The target is bacterial translation initiation factor IF-3, which helps the ribosome begin making a protein. The binding site is a patch of strands, bordered by loops and a helix, where hydrophobic side chains lie among charged ones.

Target sequence: MKKKSTTPINNKIYAKEVMLIGSNGEKLGLLSIDEALEEAQKNNLDLVQVSPSDAQPVVCKLLDFGKFQFEKKKSTGGTKKPKKQSLKEIKFRPTTDIGDYNIKLKKIKSFINDGDKTKISVRFRGREILNSNLGLELLNRLRDDLQDIAQVDQEPSLEGRQLLMVLSQIRKK

The starting design is a 65-residue minibinder: SEPERFERIYRAIRSYIMTRLYDELFELYLDGELDEDEREEMREAINDFIREFDRMFEELMRRLQ

Predicted structure:
């Protein structure tokens, strides 16, 4: 049964009286639907039903619904999304060749497109830490290559014998 | 009268509980803490809770008669 997939707003609310909640959570009281709609218009807000239609009374909230839909799309991102966001890890060496780079770049793109946070680490072994600039150059290249789909949640930082960077799915403006 | 006072107290408490529960649930939904299916389940649970609260109050009032 999918009758409940939409949130009734404004003239889609089929109740004669509603309990009205203000945009800051304040209880405005029991009002007729006409009074609630007038209150929404007066404040340049929408009247949004937050309770089931068979609640007694039906409960509604004032809020800017356009902003709500915009915020929701930003936070969820993709087409089909898991309920959990997970952290995936991809490891590089400071001297990663182009073939291995491209394989891992493809994996990073897949993780980001699925809505996962992606931790990218460059691990140094032995004397490789003396060339830590190569690791930073690698991370900067990844950031540039991924700039159209990813944002940086954690800038490159040296933690022990590895450089770390965390990327997540970009939020469109 | 005593019955009228209890009714008024009940209505105040009921209104507060109902308002806070639906408002908080909706805010959690806006923040992305739950999806639409989860929100619907919780809305129905709140609605069922309120019905049970009403029934318990009616039982109390009958016993006070």

The binder's first helix crosses target I21, V48, V50, V59 and L63, while its second meets the target loop carrying P52 and D54. All structures and binding effects here are computed, not measured. Each design edits the baseline, meaning the best design so far.

## Design 1: positions 22 and 35

What happens with Y to L at position 22 and D to E at position 35?

Prediction: Computed binding goes down sharply. In the baseline, Y22 on the first helix rests against target V50, S51, P52 and V59, while loop residue D35 has no stable partner. The variant cannot be placed reliably, so blaming the lost aromatic ring is an inference.

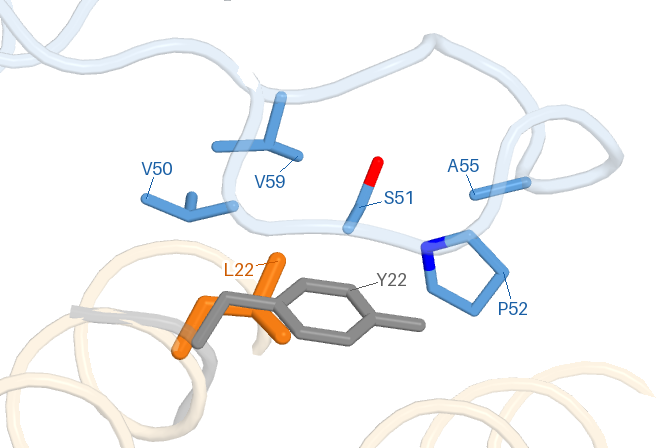
Y to L at position 22, overlaid on the earlier pose near target V50, P52 and V59, with the old side chain gray, the new one orange and target residues blue. In every panel, a dashed line is a polar contact in that particular model; the text goes by what most predictions agree on, which may be fewer bonds.

## Design 2: positions 36 and 43

How does the second helix take E to M at position 36 and R to M at position 43?

Prediction: The pair is predicted to be harmless, without improving on the baseline. Binder M36 makes fuller contact with target S5. Binder M43 still touches target S51 and P52 but gives up arginine's hydrogen bond to the S51 backbone.

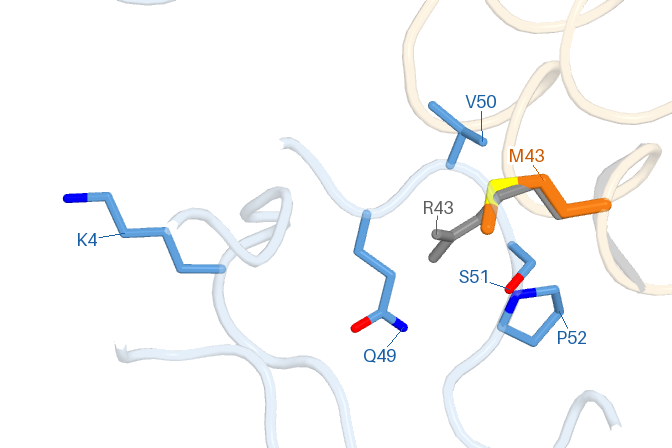
R to M at position 43, beside target S51 and P52.

## Design 3: positions 19 and 36

What about T to V at position 19 and E to D at position 36?

Prediction: Computed binding goes up. Valine swaps threonine's hydroxyl for a methyl group, keeping the first helix against target I21 and K27 and adding target M19. That plausibly suits these greasy neighbours. However, binder position 36 also loses its faint contact with target S5, and the binder moves, taking its M18 off target V59, so neither edit gets sole credit. Both enter the baseline.

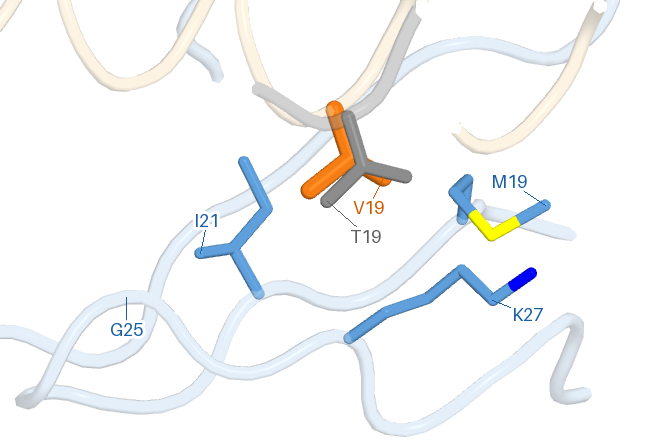
T to V at position 19, among target M19, I21 and K27.

## Design 4: positions 18 and 20

What follows from M to T at position 18 and R to S at position 20?

Prediction: This design is less likely to bind, by the model. Binder M18 lies against target Q56 and P57, whereas the shorter threonine only grazes target V59. Serine drops arginine's hydrogen bond to the target G25 backbone, and binder Y22 leaves target V50 as the binder resettles. Lost reach may explain the decline, and neither edit is kept.

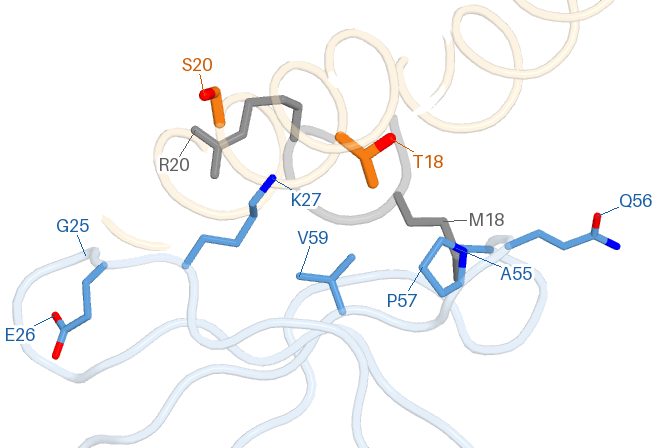
M to T at position 18 and R to S at position 20, near target G25, Q56, P57 and V59.

## Design 5: positions 16 and 43

How do Y to T at position 16 and R to S at position 43 fare?

Prediction: Together they are predicted to be helpful. Binder T16 forms a hydrogen bond to target K27 where tyrosine had no steady partner, and S43 retains contact with target P52. The binder also repositions, bringing its F26 against target F65 and its L30 against target L63. Smaller side chains may let it seat better, though their effects cannot be separated. Both edits join the baseline.

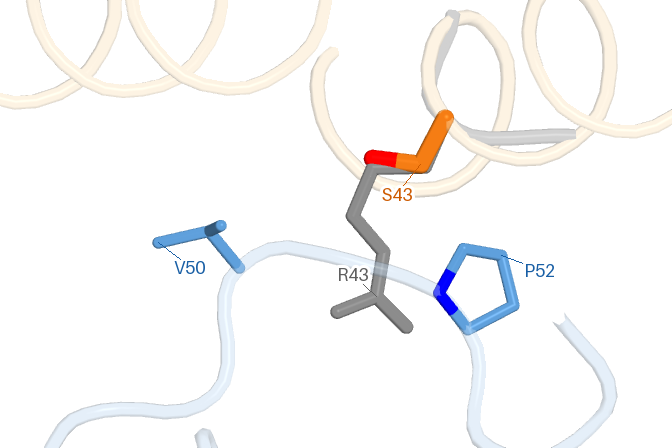
R to S at position 43, near target V50 and P52, with the old binder overlaid on the new pose.

## Design 6: positions 29 and 47

What comes of Y to W at position 29 and N to L at position 47?

Prediction: Computed binding holds level, so the baseline stays. The larger ring of binder W29 reaches target F65 as well as F68. On the second helix, L47 lies along target P52, D54 and A55 but cannot make asparagine's hydrogen bond to D54. Gains and losses here and elsewhere may cancel.

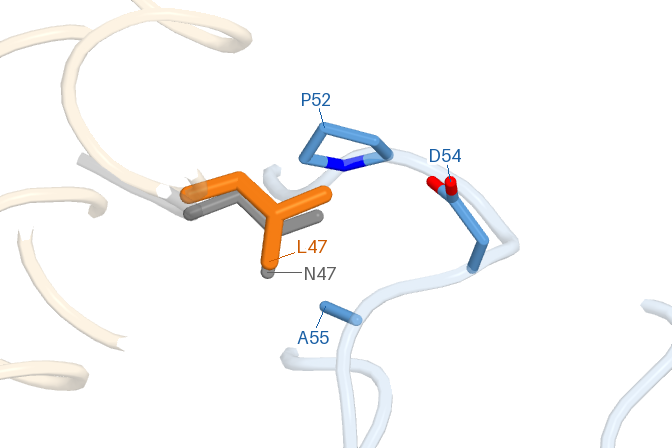
N to L at position 47, beside target P52, D54 and A55.

## Design 7: positions 44 and 45

Do E to R at position 44 and A to M at position 45 change anything?

Prediction: They are predicted to be tolerated, with no gain, and are not kept. Arginine removes a negative charge near target D54 but loosens contact with target P52, possibly an even trade. Binder position 45 has no lasting target contact either way.

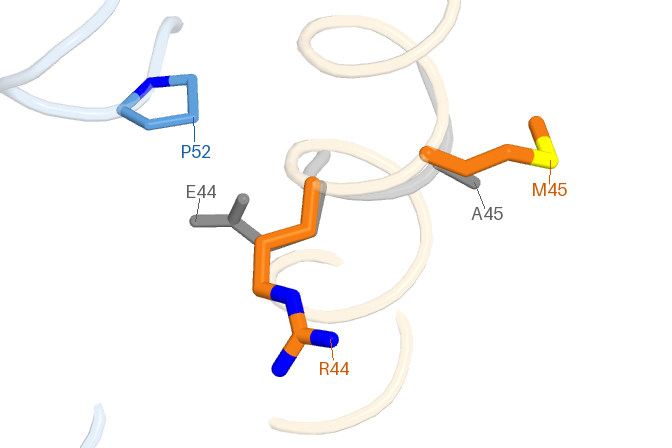
E to R at position 44 and A to M at position 45, with target P52.

## Design 8: positions 29 and 30

What if Y to W at position 29 comes with L to M at position 30?

Prediction: By the model, binding is about as likely as before. Both binder residues stay against target F68 and, in an altered pose, their backbones accept hydrogen bonds from target K72. Methionine, though, lacks leucine's contact with target L63. The baseline stands.

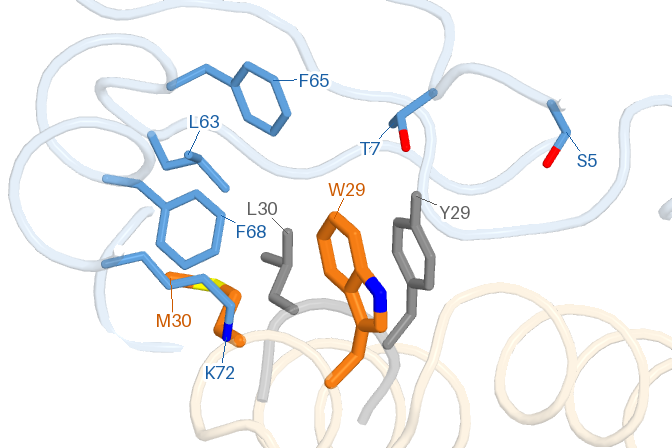
Y to W at position 29 and L to M at position 30, near target L63, F68 and K72.

## Design 9: positions 15 and 29

And S to H at position 15, with Y to W at position 29?

Prediction: Computed binding hardly moves, and neither edit is retained. Histidine trades serine's hydrogen bond to target K27 for contact with the target's M19, L30 and P57. Binder W29 adds target K72, while the binder's own L30 leaves target L63. Touching new surface does not guarantee a gain.

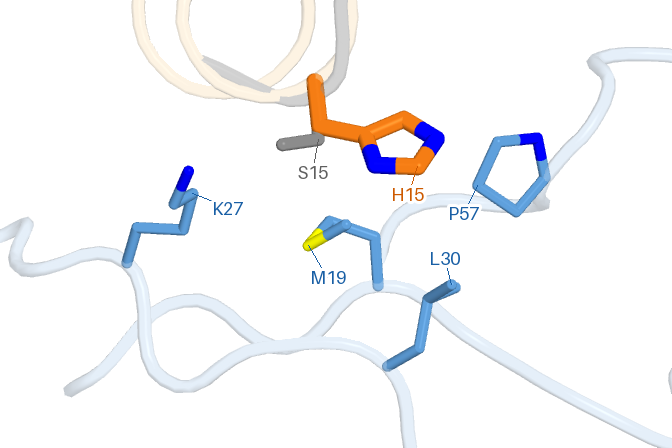
S to H at position 15, near target M19, K27, L30 and P57, with the old binder overlaid on the new pose.

## Design 10: positions 31 and 44

What is the effect of D to N at position 31 and E to I at position 44?

Prediction: The pair is predicted to be neutral, leaving the baseline in place. Binder position 31 loses only a glancing contact with target R93. Isoleucine removes the like charge near target D54 but merely brushes target P52, much as arginine does there.

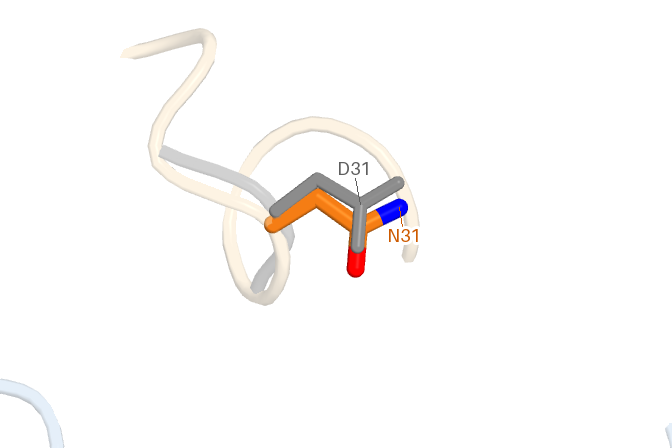
D to N at position 31, with the old binder overlaid on the new pose and no target residue close enough to draw.

## Design 11: positions 29 and 31

How does Y to W at position 29 combine with D to K at position 31?

Prediction: Computed binding stays about the same. Binder W29 lies against target F68 and K72, with a backbone hydrogen bond to the latter, and K31 skims target S75. As the binder moves, its F26 gains target K61 and F68 but loses F65, among other exchanges. Neither edit carries forward.

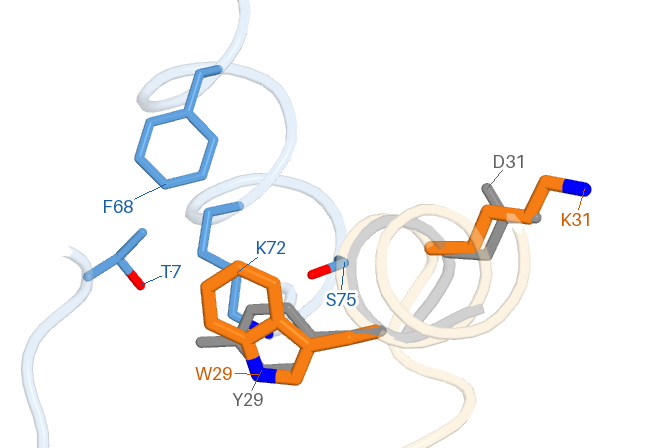
Y to W at position 29 and D to K at position 31, near target F68, K72 and S75, with the old binder overlaid on the new pose.

## Design 12: positions 22 and 27

Where do Y to F at position 22 and E to Q at position 27 lead?

Prediction: These edits are predicted to be harmless, though they do not displace the baseline. Phenylalanine preserves tyrosine's contacts with target V50, S51, P52 and V59, suggesting the hydroxyl is dispensable. Glutamine loses the salt bridges to target K61 and R125 at no apparent cost.

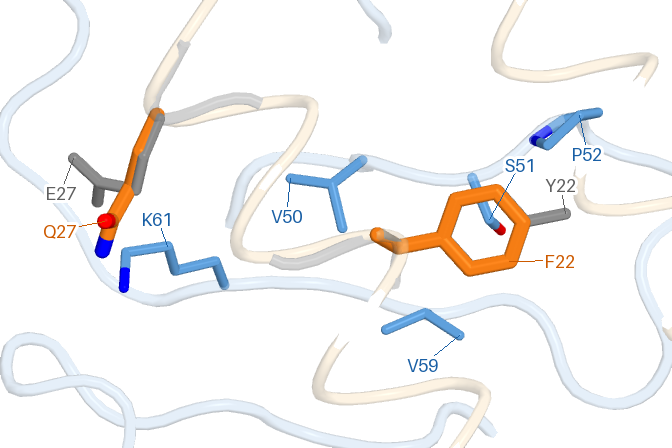
Y to F at position 22 and E to Q at position 27, near target V50, P52, V59 and K61, with the old binder overlaid on the new pose.

## Design 13: positions 24 and 36

What do E to I at position 24 and D to H at position 36 do?

Prediction: Computed binding is essentially unchanged, and the baseline remains. Binder position 24 has no steady partner before or after. Binder H36 touches target T6 and hydrogen-bonds to the target S5 backbone. The contacts do not explain why this brings no benefit.

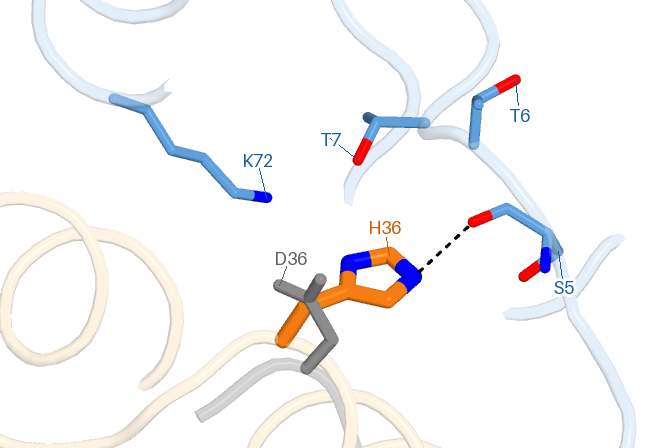
D to H at position 36, beside target S5, T6 and T7.

## Design 14: positions 15 and 27

How does the binder respond to S to A at position 15 and E to A at position 27?

Prediction: The alanines are predicted to be tolerated, but are not adopted. They remove the serine's hydrogen bond to target K27 and the glutamate's salt bridges to target K61 and R125. Such polar links may contribute little because water competes for them.

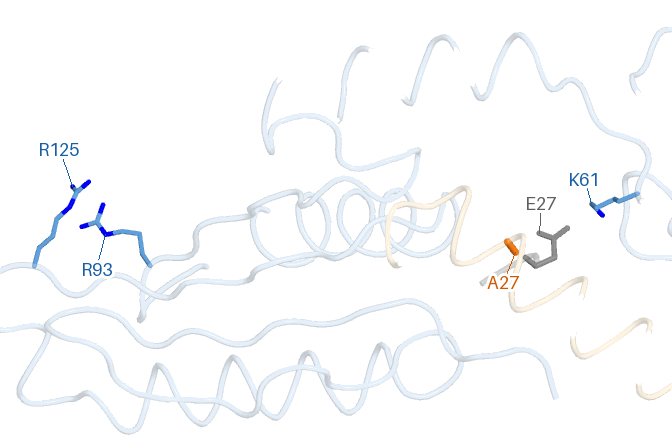
E to A at position 27, with target K61, R93 and R125.

## Design 15: positions 20 and 40

What results from R to Q at position 20 and E to L at position 40?

Prediction: The model finds binding about equally likely, so the baseline holds. Glutamine loses the hydrogen bond to the target G25 backbone, and leucine exchanges a faint contact with target K3 for one with S5. Since binder R20 seems replaceable, the M18 edit becomes the likelier culprit in design 4.

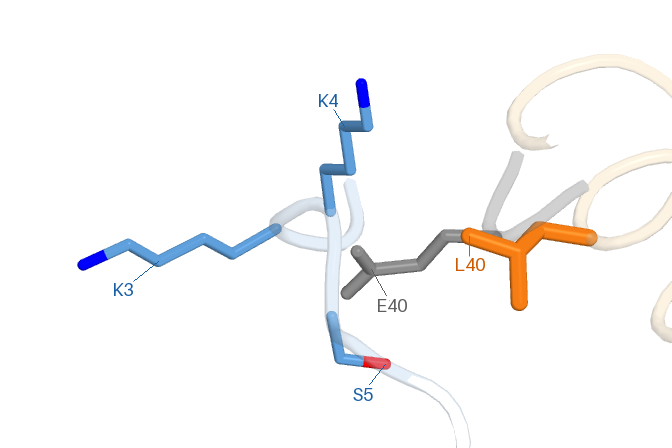
E to L at position 40, near target K3, K4 and S5.

## Design 16: positions 22 and 30

What about Y to R at position 22 and L to F at position 30?

Prediction: The pair is predicted to be severely damaging and is discarded. No dependable pose emerges. Arginine would put a charge beside target V50, P52 and V59, a plausible mismatch, although phenylalanine might also crowd target L63 and F68.

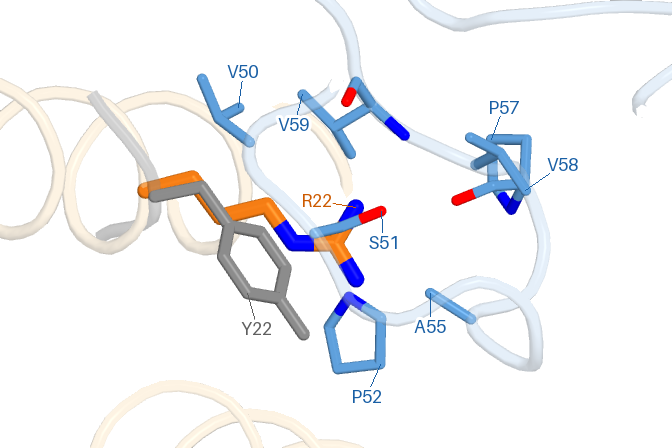
Y to R at position 22, overlaid on the earlier pose near target V50, P52 and V59.

## Design 17: positions 22 and 31

How do Y to E at position 22 and D to L at position 31 turn out?

Prediction: Computed binding goes down steeply, and neither edit is kept. Glutamate still meets target S51 and V59 but loses V50 and P52, while leucine finds no stable partner. The binder shifts, pulling its F26 off target F65 and its L30 off target L63. Replacing a ring with a charge on this hydrophobic patch is the likely cause.

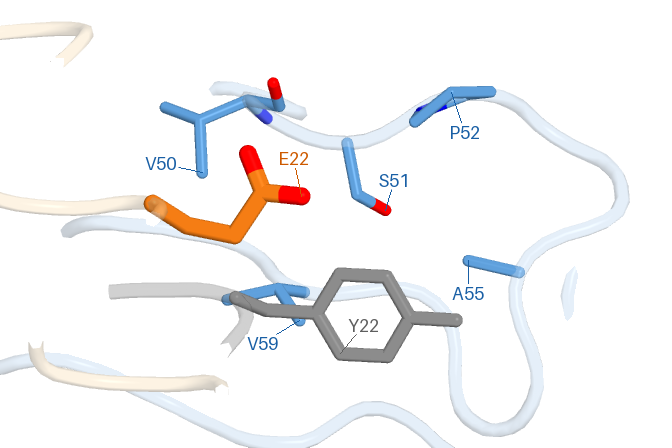
Y to E at position 22, among target V50, S51, P52 and V59.

## What this target wants

The best overall is design 5, far more likely to bind than the start, by the model. It carries Y to T at position 16, T to V at position 19, E to D at position 36 and R to S at position 43.

Final sequence: SEPERFERIYRAIRSTIMVRLYDELFELYLDGELDDDEREEMSEAINDFIREFDRMFEELMRRLQ

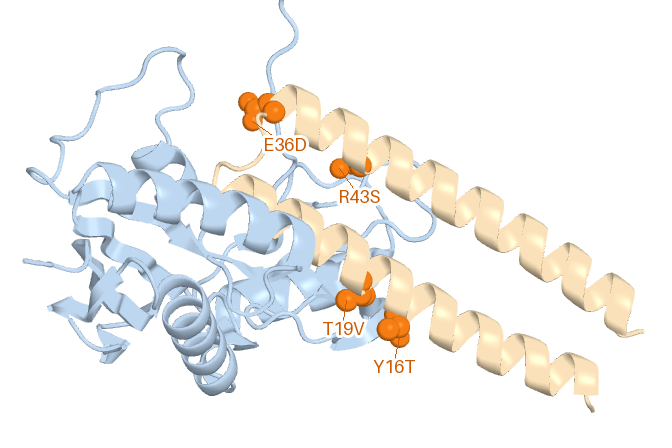
The final complex, with the target pale blue, the binder pale orange and side chains that differ from the start as orange spheres.

The predictions favor a hydrophobic face on the binder's first helix, formed by M18, V19, Y22, F26, Y29 and L30. The clearest preference is for an aromatic ring, Y or F, at position 22 against target V50, P52 and V59. Designs with L, R or E there all fare far worse, although each carries another edit. Binder F26, never edited, covers target V48, V50, L63 and F65, and position 29 accepts Y or W against target F68.

On the evidence of paired edits, the predictions also favor a long nonpolar side chain at binder position 18, valine at 19, and small polar residues at 16 and 43. Binder D23 and R51 form modelled salt bridges to target K61 and D54 respectively, but their value is untested, while the polar contacts from binder positions 15, 20, 27 and 47 appear replaceable. The edits to avoid are those that shorten position 18 and, above all, those that remove the ring at position 22.